Substitutions in a minibinder against a Psychrosphaera STAS domain-containing protein

The target is a STAS domain-containing protein from Psychrosphaera: MSVSFSLENDTLIVAGKLDRFTLGAPTCYRFPVTTGDITLDLSQVENTDTAGLAWLLKLIAHYQLKHQISIINQPQQLLALASISNVLELLPLKNDTRS

The starting binder is: SLKELFRSFMRKVAEAAGDEDNSEEVSKALEELKKAASENGGGAIENFVSAFQSFIKSMPPSDLKDYLENEDVIDAFADVFERLASR

All structures and outcomes described here are computed predictions rather than measurements.

Trial 1. Carrying D63->W + R83->D, the binder is predicted to bind far worse than the starting design, which remains the current lead. Binder D63, in helix 4, only grazes target F21, and binder R83, in helix 5, lies at the edge of target L57, A61, Q64 and L90. The variant cannot be placed reliably, and such light contacts do not explain the loss.

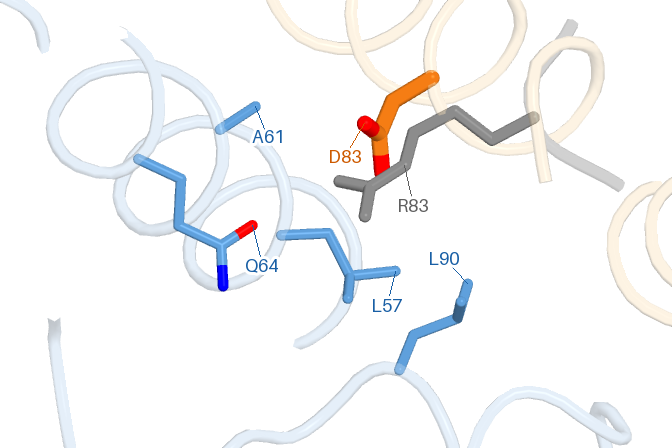
R83->D is shown near target L57, A61, Q64 and L90, with the old side chain gray, the new one orange and target residues blue. These views use one predicted model apiece and draw its polar contacts as dashes; the text counts only contacts that most of the models share.

Trial 2. What D79->E + V80->D does is sharply reduce predicted binding. In helix 5, binder D79 hardly reaches target A61, while binder V80 rests on target A54 and L57. No dependable complex emerges, plausibly because burying a carboxylate against this nonpolar patch is costly.

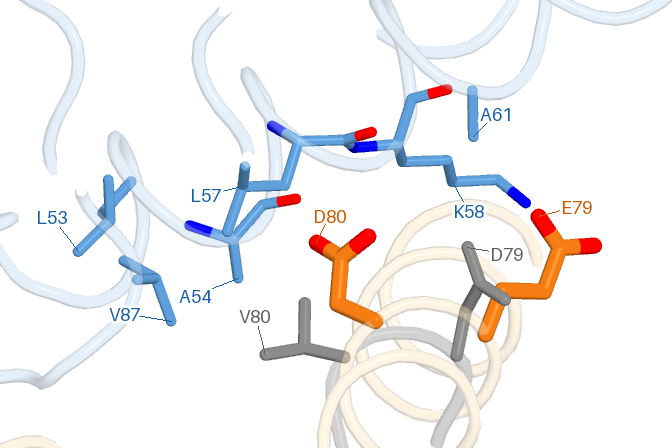
V80->D and D79->E are overlaid on the earlier pose near target A54, L57 and A61.

Trial 3. My read on F48->V + D66->G + D72->N + F77->Y is a large predicted loss in affinity. Binder F48, in helix 3, meets target T50 and S85, and binder F77, in helix 5, meets target T50 and A54. Binder D72 touches target Y29, while binder D66 has no steady partner. The new arrangement is uncertain, but changing both rings around target T50 may spoil the fit.

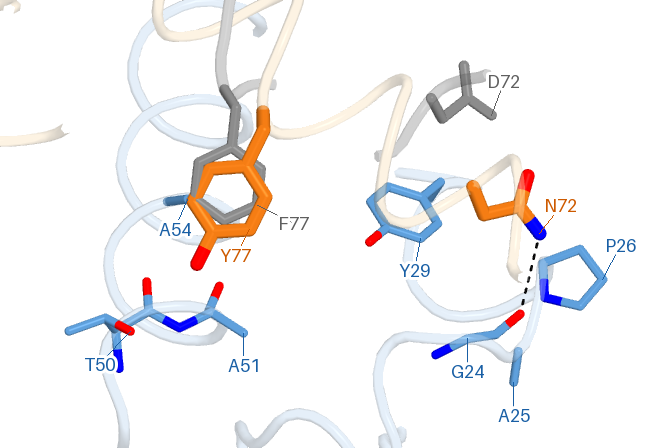
F77->Y and D72->N are shown with target Y29, T50 and A54.

Trial 4. Consider A76->G, which worsens predicted binding. Binder A76 sits against target K58, and the glycine variant has no trustworthy placement. Glycine removes a methyl group and makes the backbone more flexible, so it could weaken both this contact and helix 5.

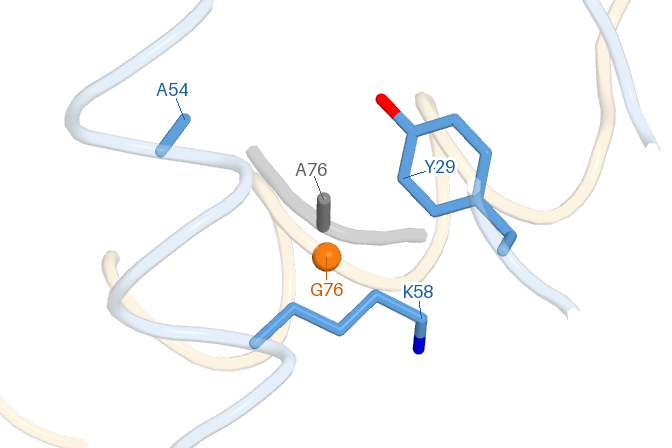
A76->G is overlaid on the earlier pose near target Y29, A54 and K58.

Trial 5. Against this target, the F48->H + M59->Q variant is modelled as a far worse binder than the current lead. Polar groups replace binder F48, beside target T50 and S85, and binder loop residue M59, beside target R20. Lost hydrophobic contact is a possible cause, though there is no reliable structure to check.

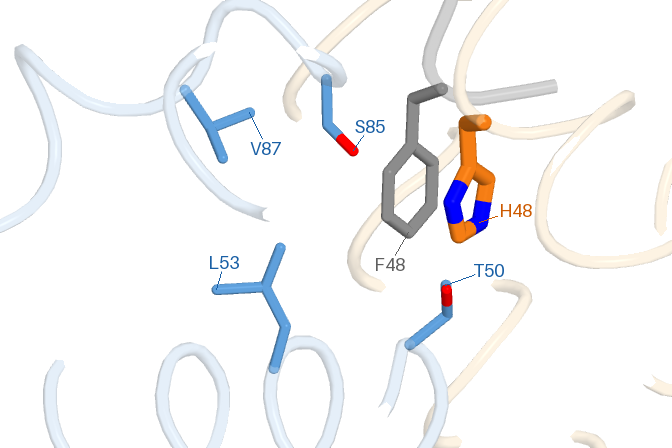
F48->H is shown with target T50, L53, S85 and V87.

Trial 6. Carrying A44->G + F77->H, the binder is predicted to bind better and becomes the current lead. In helix 3, binder position 44 loses its backbone hydrogen bond to target N86. Binder H77 keeps the contacts with target T50 and A54 using a smaller, more polar ring. Elsewhere, binder D79 gains a salt bridge to target K58, while binder N47 and F48 lose packing. This mixed picture singles out neither substitution.

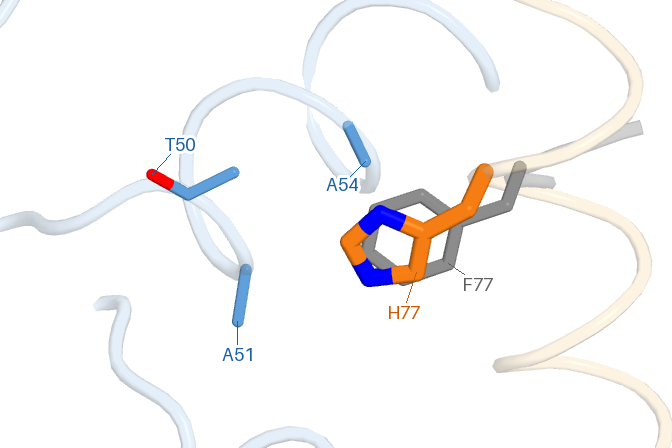
F77->H is shown with target T50, A51 and A54.

Trial 7. The effect of Y67->D + R87->Y is to cut predicted binding severely. Binder Y67, in helix 4, lies against target R20 and A51, and the binder's terminal R87 forms a salt bridge with target E89. The variant finds no convincing position, perhaps because a broad ring and a charge pair disappear together.

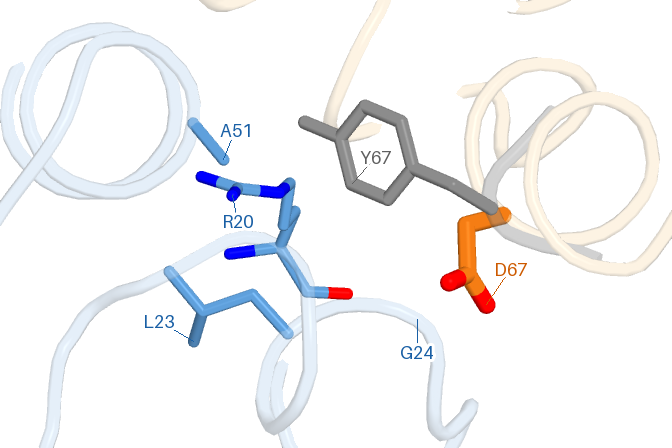
Y67->D is overlaid on the earlier pose near target R20, L23, G24 and A51.

Trial 8. I read A51->V + F55->I + V73->A + V80->I as a large loss in computed affinity. In helix 3, binder A51 contacts target S85, and binder F55 covers target R20, D49, T50 and A51. Binder V73 and V80 meet target Y29 and L57, respectively. The replacements stay nonpolar, which suggests a problem of shape, but their contacts cannot be assigned.

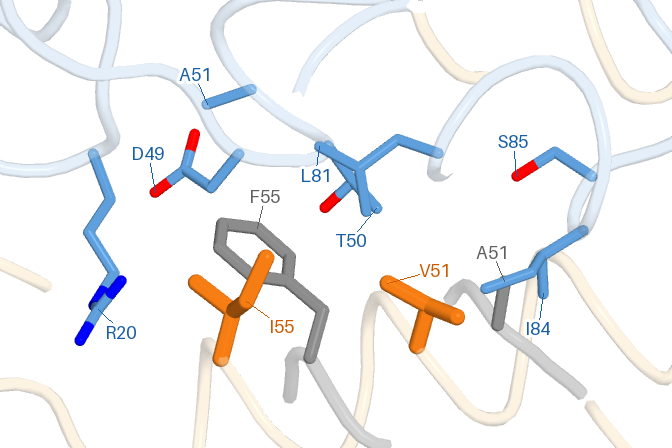
F55->I and A51->V are shown with target R20, D49, T50 and S85.

Trial 9. Consider F48->N + F55->M + D75->P + R87->W, which greatly worsens predicted binding. Binder F48 only brushes target S85 in the current lead, but binder F55 sits on the patch around target T50, and binder D75 and R87 pair with target K58 and E89. Both charges are removed, and proline may distort helix 5. Without a dependable model, the causes remain tangled.

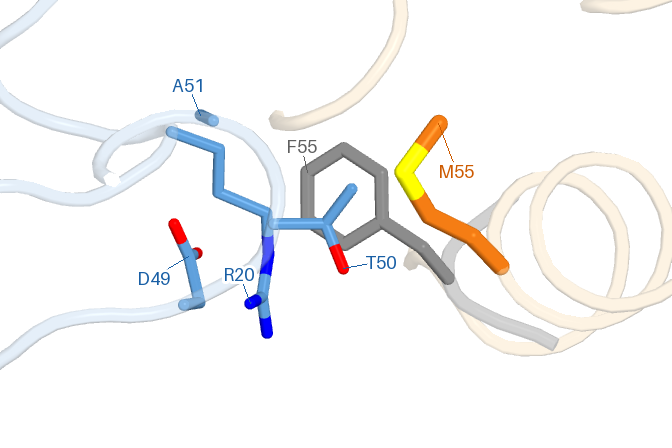
F55->M is overlaid on the earlier pose near target R20, D49, T50 and A51.

Trial 10. The D63->Q + Y67->E + A76->Y + D79->N variant is predicted to be a far worse binder than the current lead. Binder D63 is marginal to the interface, but binder Y67 loses its ring and D79 the charge that pairs with target K58. Tyrosine may also be too bulky where binder A76 fits against target A54 and K58. The bound geometry is unresolved.

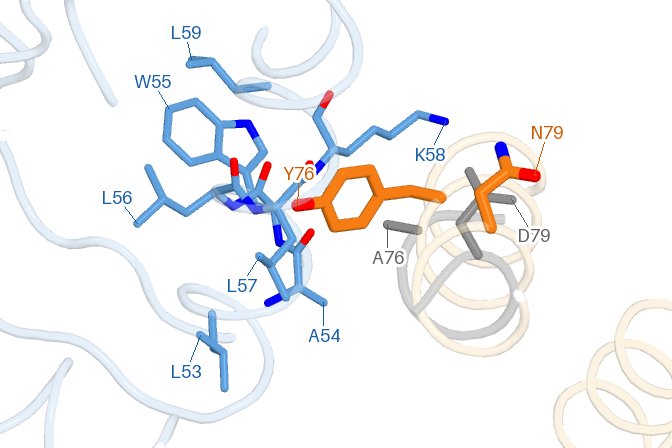
A76->Y and D79->N are overlaid on the earlier pose near target A54, L57 and K58.

Trial 11. Carrying R83->L, the binder is expected to bind far worse than the current lead. Binder R83 leans on target L90, whereas leucine makes no lasting contact, and the salt bridge from binder D75 to target K58 also disappears. Arginine's reach or charge seems to matter, even beside a nonpolar partner.

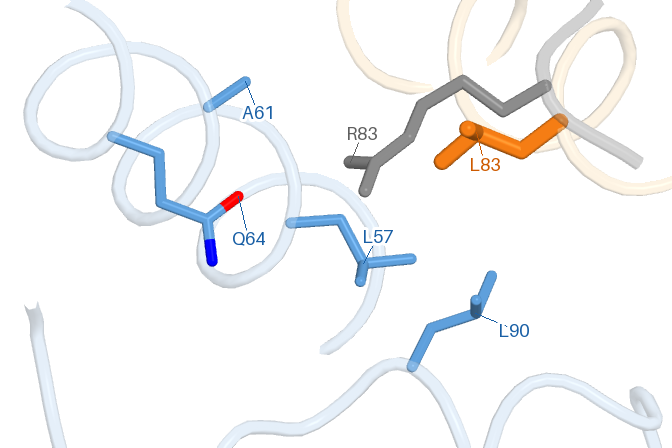
R83->L is shown with target L57, A61, Q64 and L90.

Trial 12. What R83->E + R87->Q does is greatly reduce predicted binding. The binder gives up the arginines that contact target L90 and E89, and no clear binding mode remains. Making this end more negative near the target's acidic E89 may be unfavorable.

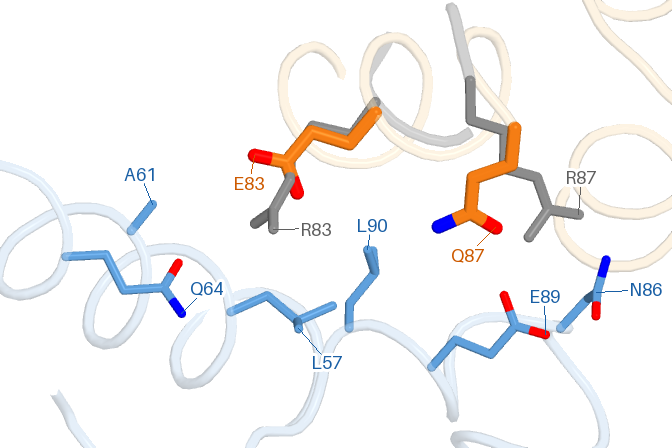
R83->E and R87->Q are overlaid on the earlier pose near target N86, E89 and L90.

Trial 13. My read on F55->D is a predicted gain in affinity, and this variant becomes the current lead. Binder D55 retains the ring's contacts with target R20, D49 and T50. It adds a salt bridge and a backbone hydrogen bond to target R20, plus hydrogen bonds to the side chain and backbone of target T50. These apparently outweigh the nearby negative charge of target D49. Binder N47 also gains a hydrogen bond to the backbone of target I84, and binder F48 settles onto target T50 and L53, although binder H77 leaves target T50 and binder D79 loses its salt bridge.

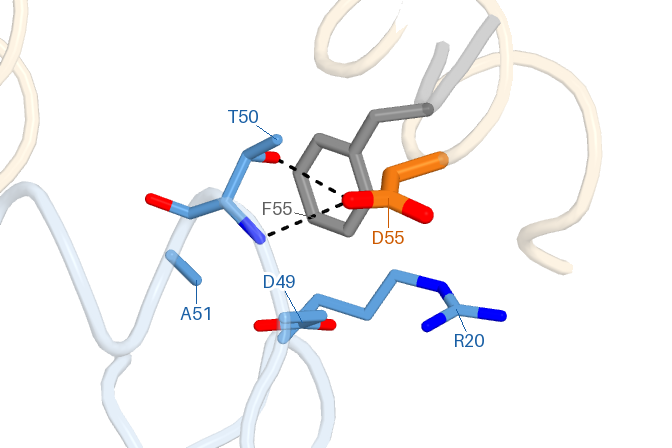
F55->D is shown with target R20, D49, T50 and A51.

Trial 14. Consider F48->L + A51->P + D75->Q + A76->G, which makes predicted binding much worse. Binder L48 keeps target S85 but loses target T50 and L53, binder Q75 drops the salt bridge to target K58, and binder G76 merely skims target A54. Binder P51 makes as little contact as the alanine but may disturb helix 3, where binder N47 loses its hydrogen bond. Several losses probably add up.

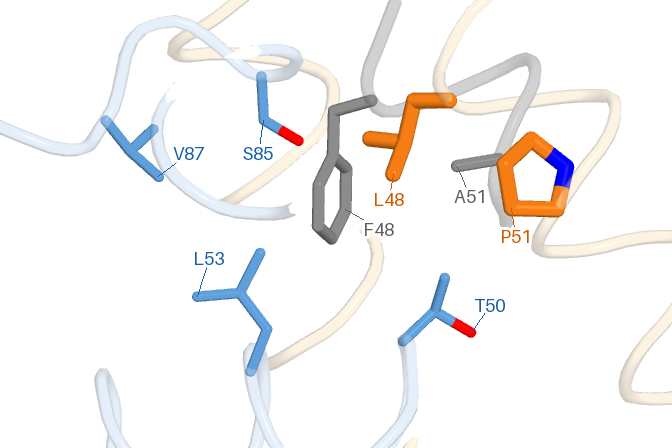
F48->L and A51->P are shown with target T50, L53, S85 and V87.

Trial 15. The N70->K + D72->E variant is modelled as a worse binder than the current lead. Binder loop residue N70 hydrogen bonds to the backbone of target G24, which lysine only touches. Binder position 72 keeps target Y29 and trades target K58 for P26. Binder H77, D79 and R83 gain contacts, but these seem not to offset the lost hydrogen bond, the broken salt bridge from binder D55 to target R20, and reduced packing on target F21.

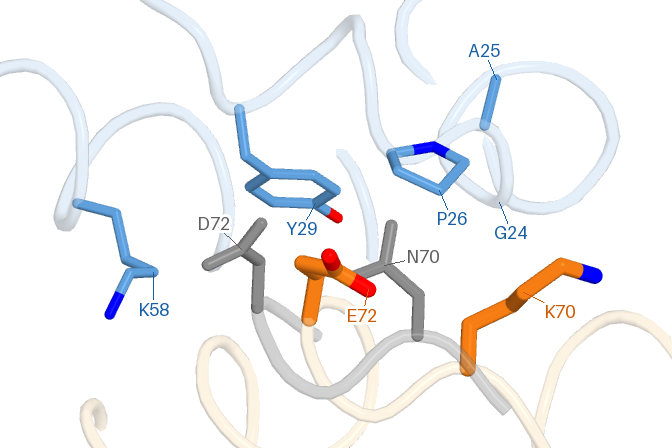
D72->E and N70->K are shown with target G24, P26, Y29 and K58.

Trial 16. Carrying D72->E + V80->L + L84->I + R87->Q, the binder is predicted to bind better and becomes the current lead. Binder E72 keeps target Y29 but leaves K58, and binder L80 reaches target L53 and A54 instead of A54 and L57. Binder I84 meets target S85 as well as V87, while binder Q87 contacts target N86 and V87, replacing an arginine that has no steady partner by now. A closer fit along helix 5 is plausible, but no substitution is isolated, and two also occur in losing combinations.

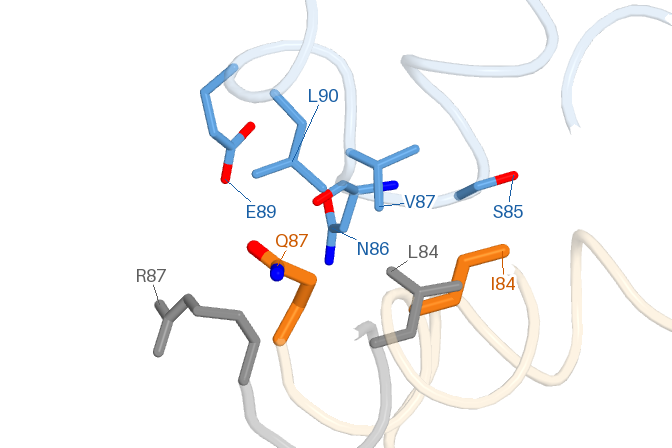
R87->Q and L84->I are shown with target S85, N86 and V87.

Trial 17. What S58->G does is reduce predicted binding. Binder S58, in helix 3, hydrogen bonds to target R20, while glycine makes no steady contact. The salt bridge from binder D55 to target R20 goes too, as does some packing on target F21 and L23, despite gains at target G24, Y29 and K58. The serine may help hold the target's arginine in place.

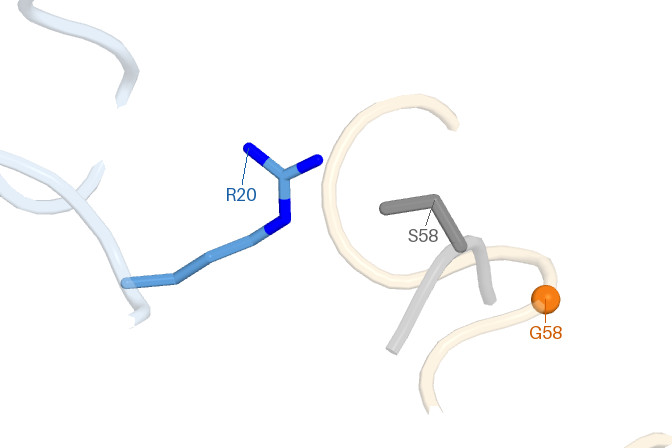
S58->G is shown with target R20.

The best design comes from trial 16 and carries A44->G + F55->D + D72->E + F77->H + V80->L + L84->I + R87->Q. It has a confidently modelled interface and is predicted to bind far better than the start: SLKELFRSFMRKVAEAAGDEDNSEEVSKALEELKKAASENGGGGIENFVSAFQSDIKSMPPSDLKDYLENEEVIDAHADLFERIASQ

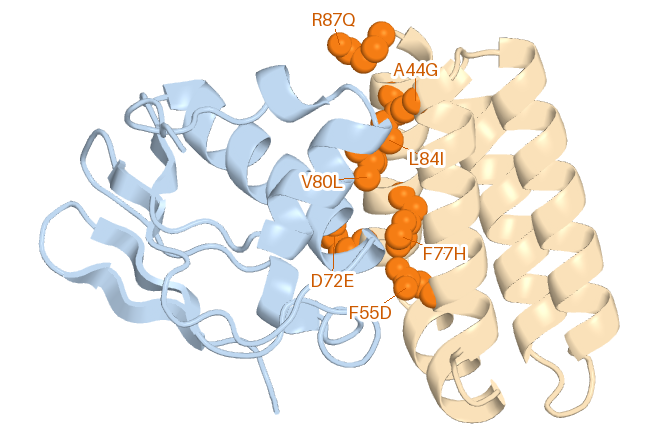
The final complex is shown with the target pale blue, the binder pale orange and side chains that differ from the start as orange spheres.

The predictions favor a polar network around target R20 and T50, with aspartate at binder position 55 and serine at 58, each supported by a single substitution. Single substitutions also favor alanine over glycine at binder position 76, against target A54 and K58, and arginine over leucine at binder position 83, beside target L90.

Evidence from combinations is less certain. On the binder, it favors aromatic rings at 48 and 67, a hydrogen-bonding asparagine at 70, histidine at 77 and an acid at 75 to pair with target K58. It also supports binder L80 against target L53 and A54, with binder I84 and Q87 around target V87. The predictions argue against prolines in the binder's contacting helices, acids at its positions 67, 80 and 83, and a bulky residue at 76, although each of these appears only alongside other changes.